Minibinder design against an Actinomycetes 8-oxo-dGTP diphosphatase

This site on 8-oxo-dGTP diphosphatase mixes acidic and basic side chains with nonpolar patches and exposed loop backbone. A binder has to cover the nonpolar surface while finding partners for the polar groups that it takes out of water.

Target sequence: MPLVVAAAILDDLEQPTRLLAARRSAPKTLAGAWEFPGGKVEPGEQPSAALVRELREELGVTVELGRIVPGPDGERAEDSGVDSDDVGTGSDLTLMTWPIHQGHRMLVWLAVVSEGVPLPLEDHDELRWLDVGDWRSVPWLAADLPIVGALERFLGLPRVP

Starting binder, 63 residues: PPELSADEKRALLRAFIRALVRAPPGDRRAIGEMIDFILLYYFTKEEKRRAYRMMDEYQRRNQ

Backbone model:
Amino acid sequence: MPLVVAAAILDDLEQPTRLLAARRSAPKTLAGAWEFPGGKVEPGEQPSAALVRELREELGVTVELGRIVPGPDGERAEDSGVDSDDVGTGSDLTLMTWPIHQGHRMLVWLAVVSEGVPLPLEDHDELRWLDVGDWRSVPWLAADLPIVGALERFLGLPRVP
Amino acid sequence: PPELSADEKRALLRAFIRALVRAPPGDRRAIGEMIDFILLYYFTKEEKRRAYRMMDEYQRRNQ
Repeated sequence: MPLVVAAAILDDLEQPTRLLAARRSAPKTLAGAWEFPGGKVEPGEQPSAALVRELREELGVTVELGRIVPGPDGERAEDSGVDSDDVGTGSDLTLMTWPIHQGHRMLVWLAVVSEGVPLPLEDHDELRWLDVGDWRSVPWLAADLPIVGALERFLGLPRVP
Repeated sequence: PPELSADEKRALLRAFIRALVRAPPGDRRAIGEMIDFILLYYFTKEEKRRAYRMMDEYQRRNQ
């Protein structure tokens, strides 16, 4: 399964007040759109290790990873109260991931910076800490926007129009 | 997942450029997002950046 990894970087894993968003500078067709930073998992690499590596390359920071934000199928399963006796590994990965283009899927972790100050080193030209209530104040990539809403629900945060 | 040959990558880049040039302006962001994920998965970071430069150059020429 084609897999990418991304981080919802927060100021605090337990009581977040801000989310770090990254504005794309390349290619020109995506310039000005905002995303959760991340990248692909390389052959032989664990997904969590790939994310830590990508954030070091893209932002110049080391992060501590928190929980995975469940994908839309995982969120629905929890809401319906369905017994999860079928613990097949393929089903678990589908429930944990977000669908993206061309059959690719994305794992999204909560994260917090443990070392360094984030800088836009690769493919980004701006980083912004968005306050709770303002997480939709930037033009997110289409694939990332649904994740913002799920993140608010996962963290028990109020949605602000 | 199978790796793409250099010839296959070049053919994909030509197809991406053609799609962006031909797309209505309102569709270009969505096509760009799709291309970006394909490049992310099948190209190295260096190849992806070179592809971005090529795509941007051809779009500029076709303004």

The binder's second helix runs across target L30, H101 and K40, while its third faces a cluster of target acids and the loop around target K28. All structures and outcomes here come from computer prediction, and none is measured. Each candidate is made from the reference, the best design so far, and compared with it. Changes always refer to binder residues.

1. L20F with R29K is predicted to diminish binding. In the reference, binder L20 in the first helix rests against target T29, and binder R29 in the second hydrogen-bonds to that residue's backbone. A bulkier ring or a shorter base may fit this loop less well, but the candidate cannot be placed reliably enough to tell. The starting design remains the reference.

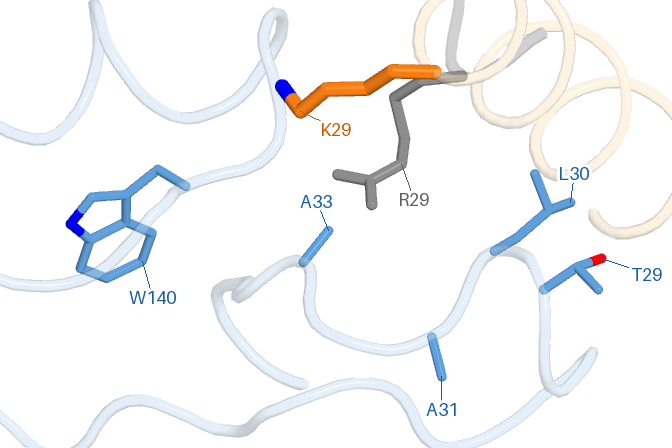
R29K, with the old side chain gray, the new one orange, and target residues including T29, L30 and A31 blue. These views use one predicted model apiece and draw its polar contacts as dashes; the description keeps to bonds found in a majority of the models.

2. E33I and Y41F, both in the second helix, are predicted to impair binding and are dropped. Binder E33 accepts hydrogen bonds from the backbone of target A142 and A143, which an isoleucine side chain cannot do. Binder Y41 lies against target P2 and H104, and phenylalanine removes only its hydroxyl. The lost carboxylate seems the likelier cause, though the new geometry is uncertain.

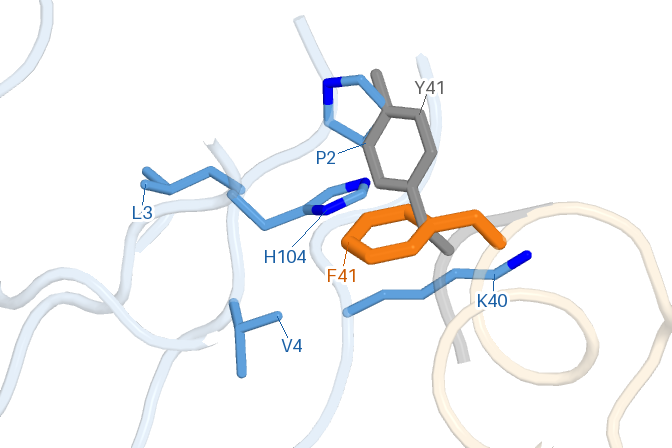
Y41F beside target P2, V4, K40 and H104.

3. R28Q with M34I leaves predicted binding about the same, so the reference stands. In the second helix, binder R28 only grazes target T29, while M34 lies against target H101 and Q102. These positions may be tolerant, but no dependable model shows where the replacements sit.

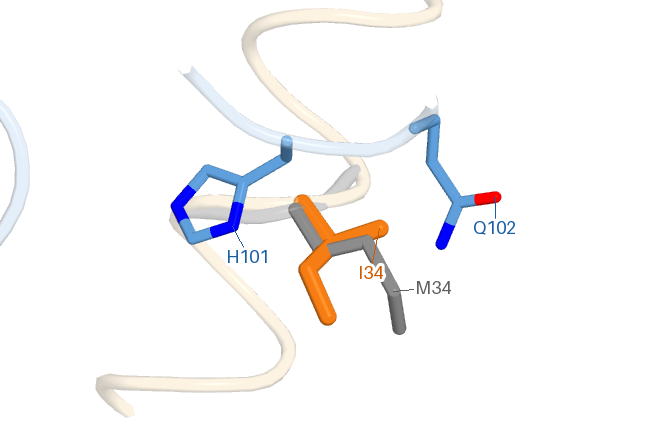
M34I beside target H101 and Q102.

4. K48R and R60A, in the third helix, are predicted to improve binding. Binder K48 forms a salt bridge with target D123, and binder R60 sits near the like charge of target K28. Neither replacement holds a steady contact. Relief of repulsion may outweigh the lost bridge, although the two changes are not tested apart. Both enter the reference.

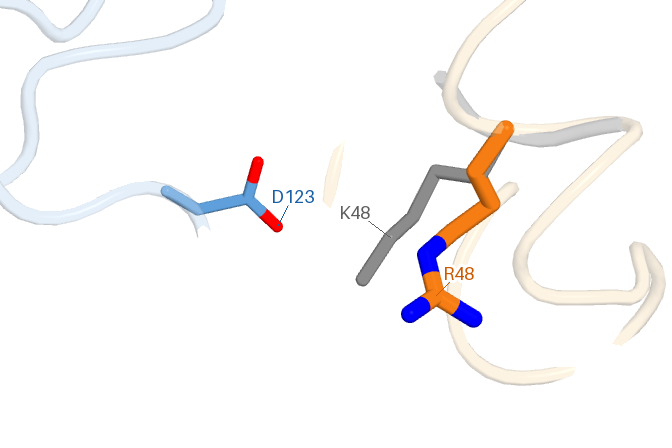
K48R beside target D123.

5. Together, R29E, F37D and D56E are predicted to diminish binding sharply, and none is kept. In the reference, binder R29 bonds to the backbone of target T29 and A31, F37 covers target I100, H101 and A143, and D56 in the third helix bonds to the backbone of target K28. Losing the arginine's donors and putting a charge where a ring sits could both be costly, but the candidate's placement is unresolved.

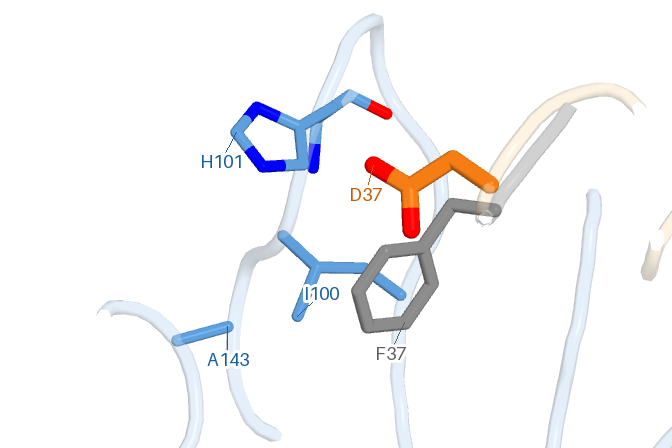
F37D overlaid on the reference pose, with target I100, H101 and A143.

6. L20Q, G32V and F37Q are predicted to impair binding severely and are discarded. Binder L20 brushes target T29, and G32 in the second helix brushes target T29 and L30. Valine may crowd that loop, while glutamine lacks the flat face that F37 presents to target I100 and H101. Without a trustworthy complex, both explanations stay tentative.

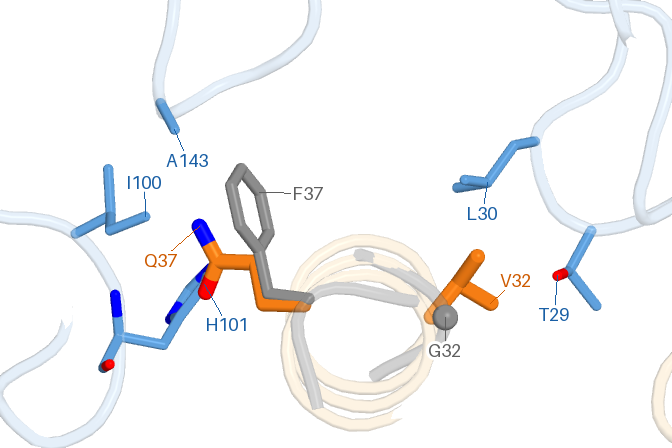
F37Q and G32V overlaid on the reference pose, with target T29, L30, I100 and H101.

7. L20I with D56A is predicted to diminish binding greatly, leaving the reference as it is. The leucine swap is conservative and affects only a glancing contact with target T29. Alanine removes the group with which binder D56 bonds to the backbone of target K28. That makes D56A the stronger suspect, though no reliable structure confirms it.

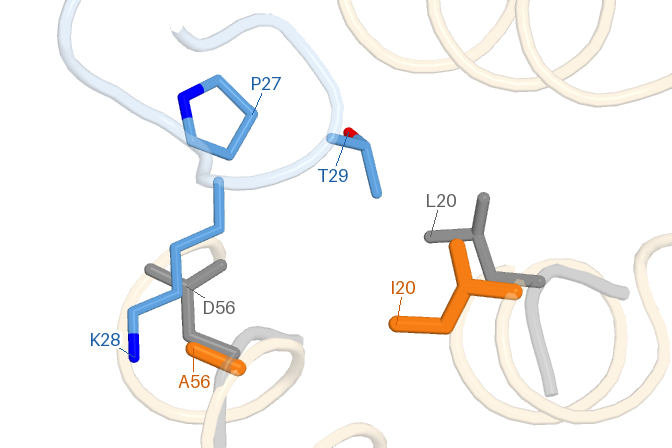
D56A and L20I overlaid on the reference pose, with target P27, K28 and T29.

8. The combination of E33D, L40Y, Y41I and R49M is predicted to impair binding heavily and is set aside. It shortens the acid that reaches target A142 and A143, enlarges the leucine lying on target V4, G39 and K40, and removes the ring beside target H104. It also neutralizes the partner of target E122 and D123. Any of these could matter, and the binder's position is uncertain.

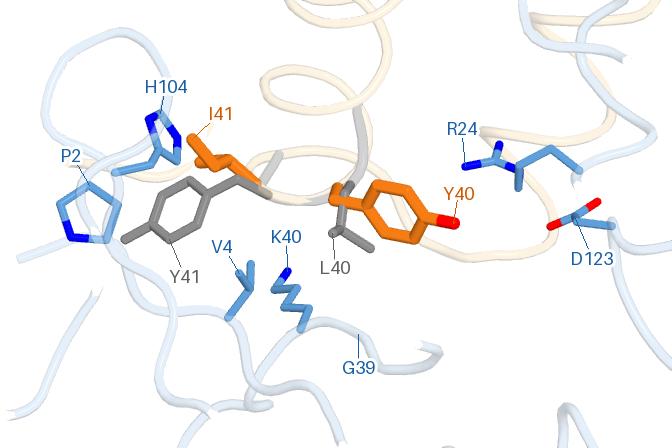
L40Y and Y41I overlaid on the reference pose, with target P2, V4, K40 and H104.

9. F37Y, L40I and F43M are predicted to boost binding, and all are carried forward. Binder Y37 keeps the ring's contacts with target I100, H101 and A143 and adds a hydrogen bond to target D144. Binder I40 stays on target G39 and K40 but leaves V4. In the following loop, M43 skims target K40 as phenylalanine does. Adding a polar partner while preserving the ring is a plausible source of the gain, though no candidate isolates it.

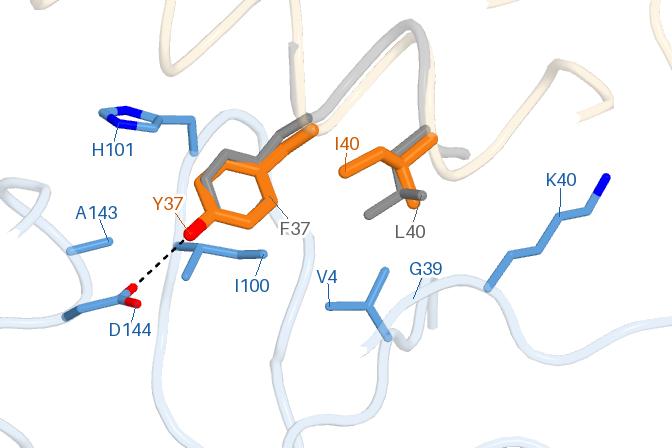
F37Y and L40I among target V4, K40, I100, H101 and D144.

10. E3V, M34R, D36E and Q59L are predicted to improve binding and become part of the reference. Binder R34 takes over methionine's contacts with target H101 and Q102, and E36 retains the salt bridge to target R24 and the contact with L30. Binder V3 has no stable partner, and L59 remains at the fringe of target T29.
Elsewhere, binder L20 settles onto target T29, E33 bonds to target H101, and Y37 gains a backbone hydrogen bond with target H104. A bridge from binder R48 to target D123, present in the preceding reference, disappears. The benefit may come from a small resettling of the whole interface.

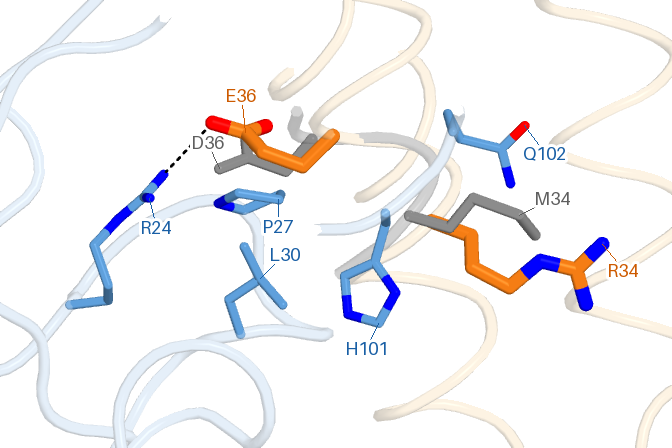
D36E and M34R with target R24, L30, H101 and Q102.

11. With R28Q and Y41M, predicted binding is essentially unchanged, and neither is adopted. Binder Q28 is as marginal to target T29 as the arginine is. Methionine keeps tyrosine's contact with target H104 but gives up P2, which suggests that a flexible nonpolar chain can stand in for this ring.

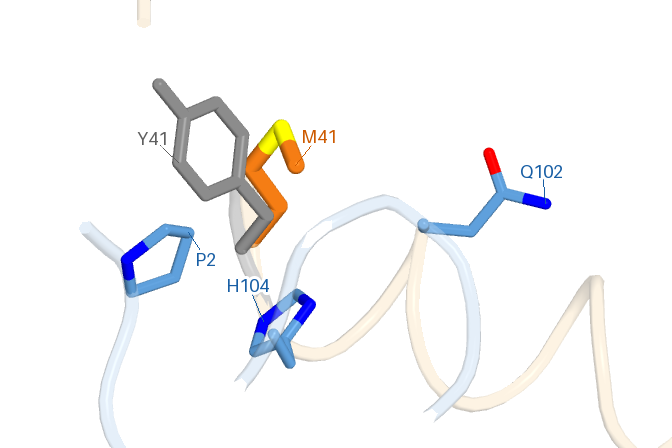
Y41M beside target P2, Q102 and H104.

12. Y52D and Y58G, in the third helix, are predicted to boost binding, giving a new reference. Binder Y52 lies on target A26 and P27, whereas aspartate touches only P27. Position 58 has no lasting contact before or after. Binder E33 picks up a bond to the backbone of target A143, but Y37 loses its backbone bond with target H104, and binder E36 nears the like charge of target E35. These mixed shifts do not clearly explain the gain.

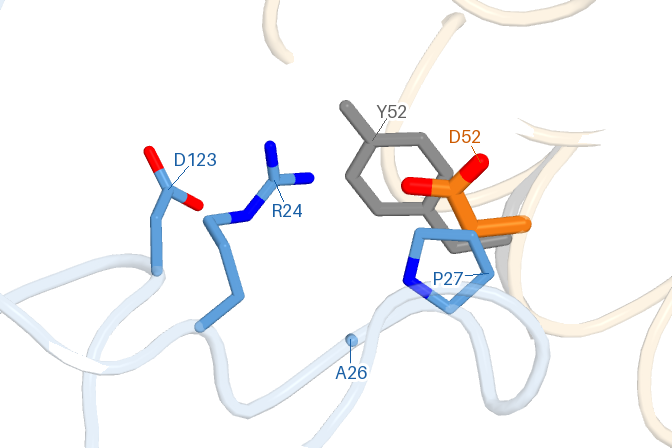
Y52D with target R24, A26, P27 and D123.

13. R29Q with E33D is predicted to diminish binding steeply, and the reference holds. Binder E33 hydrogen-bonds to target H101 and the backbone of A142 and A143. Aspartate has the same charge but is one carbon shorter, so it may not reach them. Glutamine may likewise fail to span the backbone of target T29 and A31 as arginine does. The candidate's own contacts cannot be read with confidence.

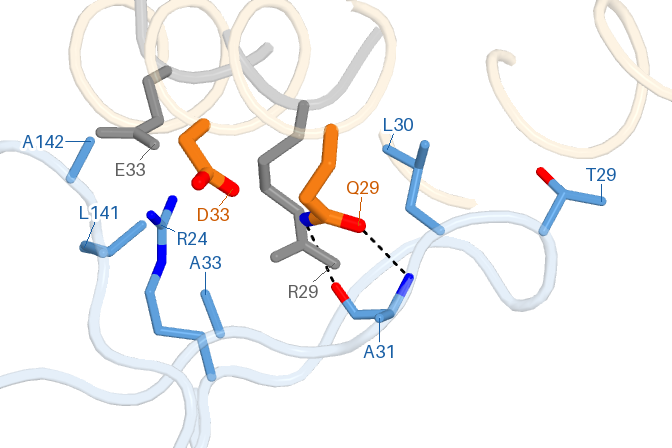
E33D and R29Q with target T29, A31, L141 and A142.

14. L20V, E36D, I40L and M43F are predicted to impair binding and are not retained. Binder V20 still meets target T29, and D36 still pairs with target R24 while avoiding E35. Binder L40 regains target V4 and G39, but positions 40 and 43 both lose backbone hydrogen bonds to target K40. Binder E33 also loses its packing against target H101, and Y37 leaves target V4 and Q102. These scattered losses may outweigh the local gains.

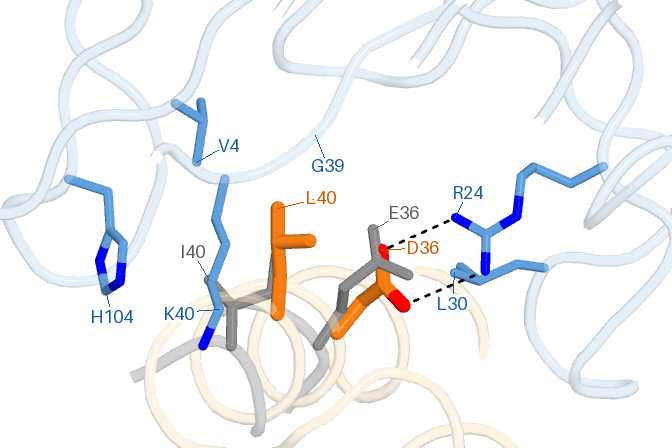
I40L and E36D with target V4, R24, L30, G39 and K40.

15. G32K with D56E is predicted to impair binding drastically, so both are rejected. Lysine puts a long chain where binder G32 passes close to target T29 and L30. Glutamate lengthens the acid that fits against target P27 and bonds to the backbone of K28. The loop may have no room for one or both, although the modelled complex is too uncertain to show this.

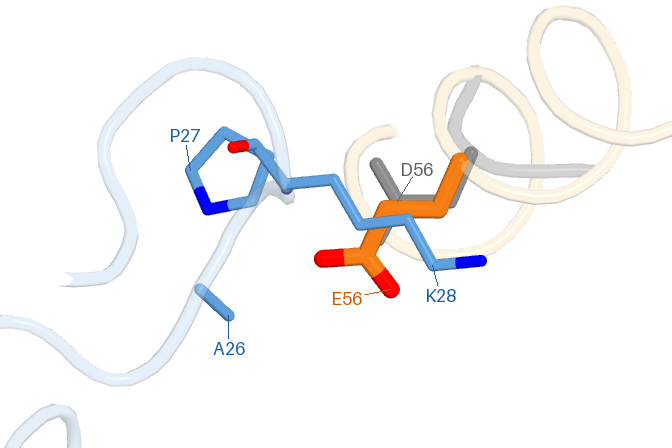
D56E overlaid on the reference pose, with target A26, P27 and K28.

16. E33D, Y41F and K45R are predicted to diminish binding by a wide margin, and the reference is kept. Binder K45 in the third helix pairs with target E54, E57 and E122 near the positive R53, where a broader arginine may fit poorly. The shortened acid at binder position 33 and the hydroxyl lost beside target P2 and H104 are also suspects. No convincing arrangement emerges to separate them.

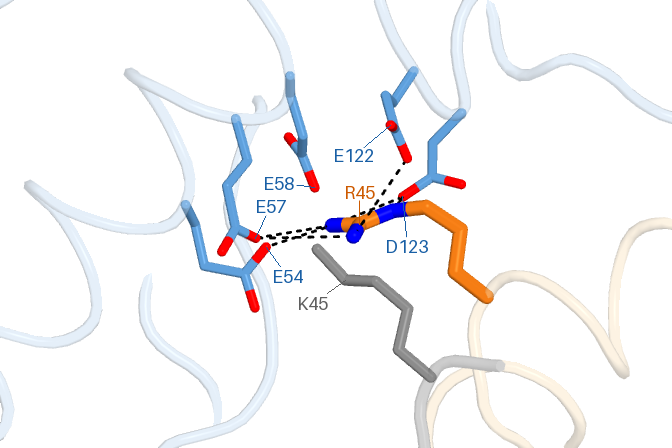
K45R among target E54, E57, E58, E122 and D123.

17. G32H, Y41S and D56A are predicted to impair binding greatly and are left behind. Histidine adds bulk beside target T29 and L30, serine probably cannot reach target P2 and H104, and alanine's side chain cannot bond to the backbone of target K28. Crowding and lost contacts may add up, but this is inferred from the reference because the candidate has no well-defined placement.

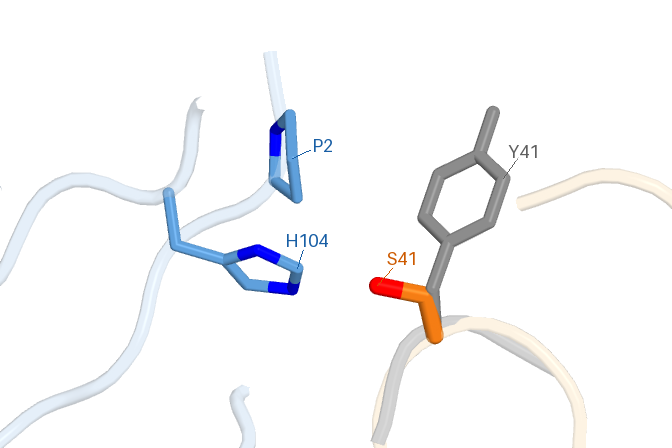
Y41S overlaid on the reference pose, with target P2 and H104.

The best design overall is candidate 12, which has a confidently modelled interface and is predicted to bind far better than the start. It carries E3V, M34R, D36E, F37Y, L40I, F43M, K48R, Y52D, Y58G, Q59L and R60A.

Final sequence: PPVLSADEKRALLRAFIRALVRAPPGDRRAIGERIEYILIYYMTKEERRRADRMMDEGLARNQ

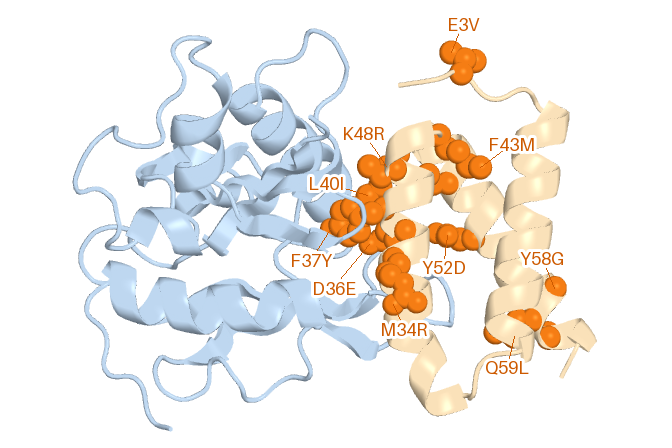
The final complex, with the target pale blue, the binder pale orange, and side chains that differ from the start as orange spheres.

The predictions favor a second helix with long polar side chains: arginine at 29 for the backbone of target T29 and A31, glutamate at 33 for target H101, A142 and A143, and an acid at 36 for target R24. Beside these, they favor an aromatic ring at 37 over target I100 and H101, and tyrosine or methionine at 41 against target H104. Binder I40 and M43, favored together, offer their backbone to target K40. In the third helix, the preferred pattern is K45 and R49 facing the target's acidic cluster, with a short aspartate at 56 against the target K28 loop and no positive charge at 60.

The predictions argue against bulk at binder position 32, a shorter or nonpolar residue at 33, a polar chain in place of the ring at 37, and replacing R29 or D56. Because every candidate combines changes, each single-position preference is an inference. Taken together, they suggest that matching charge is not enough at this site, and that a side chain also needs the length to meet its partner.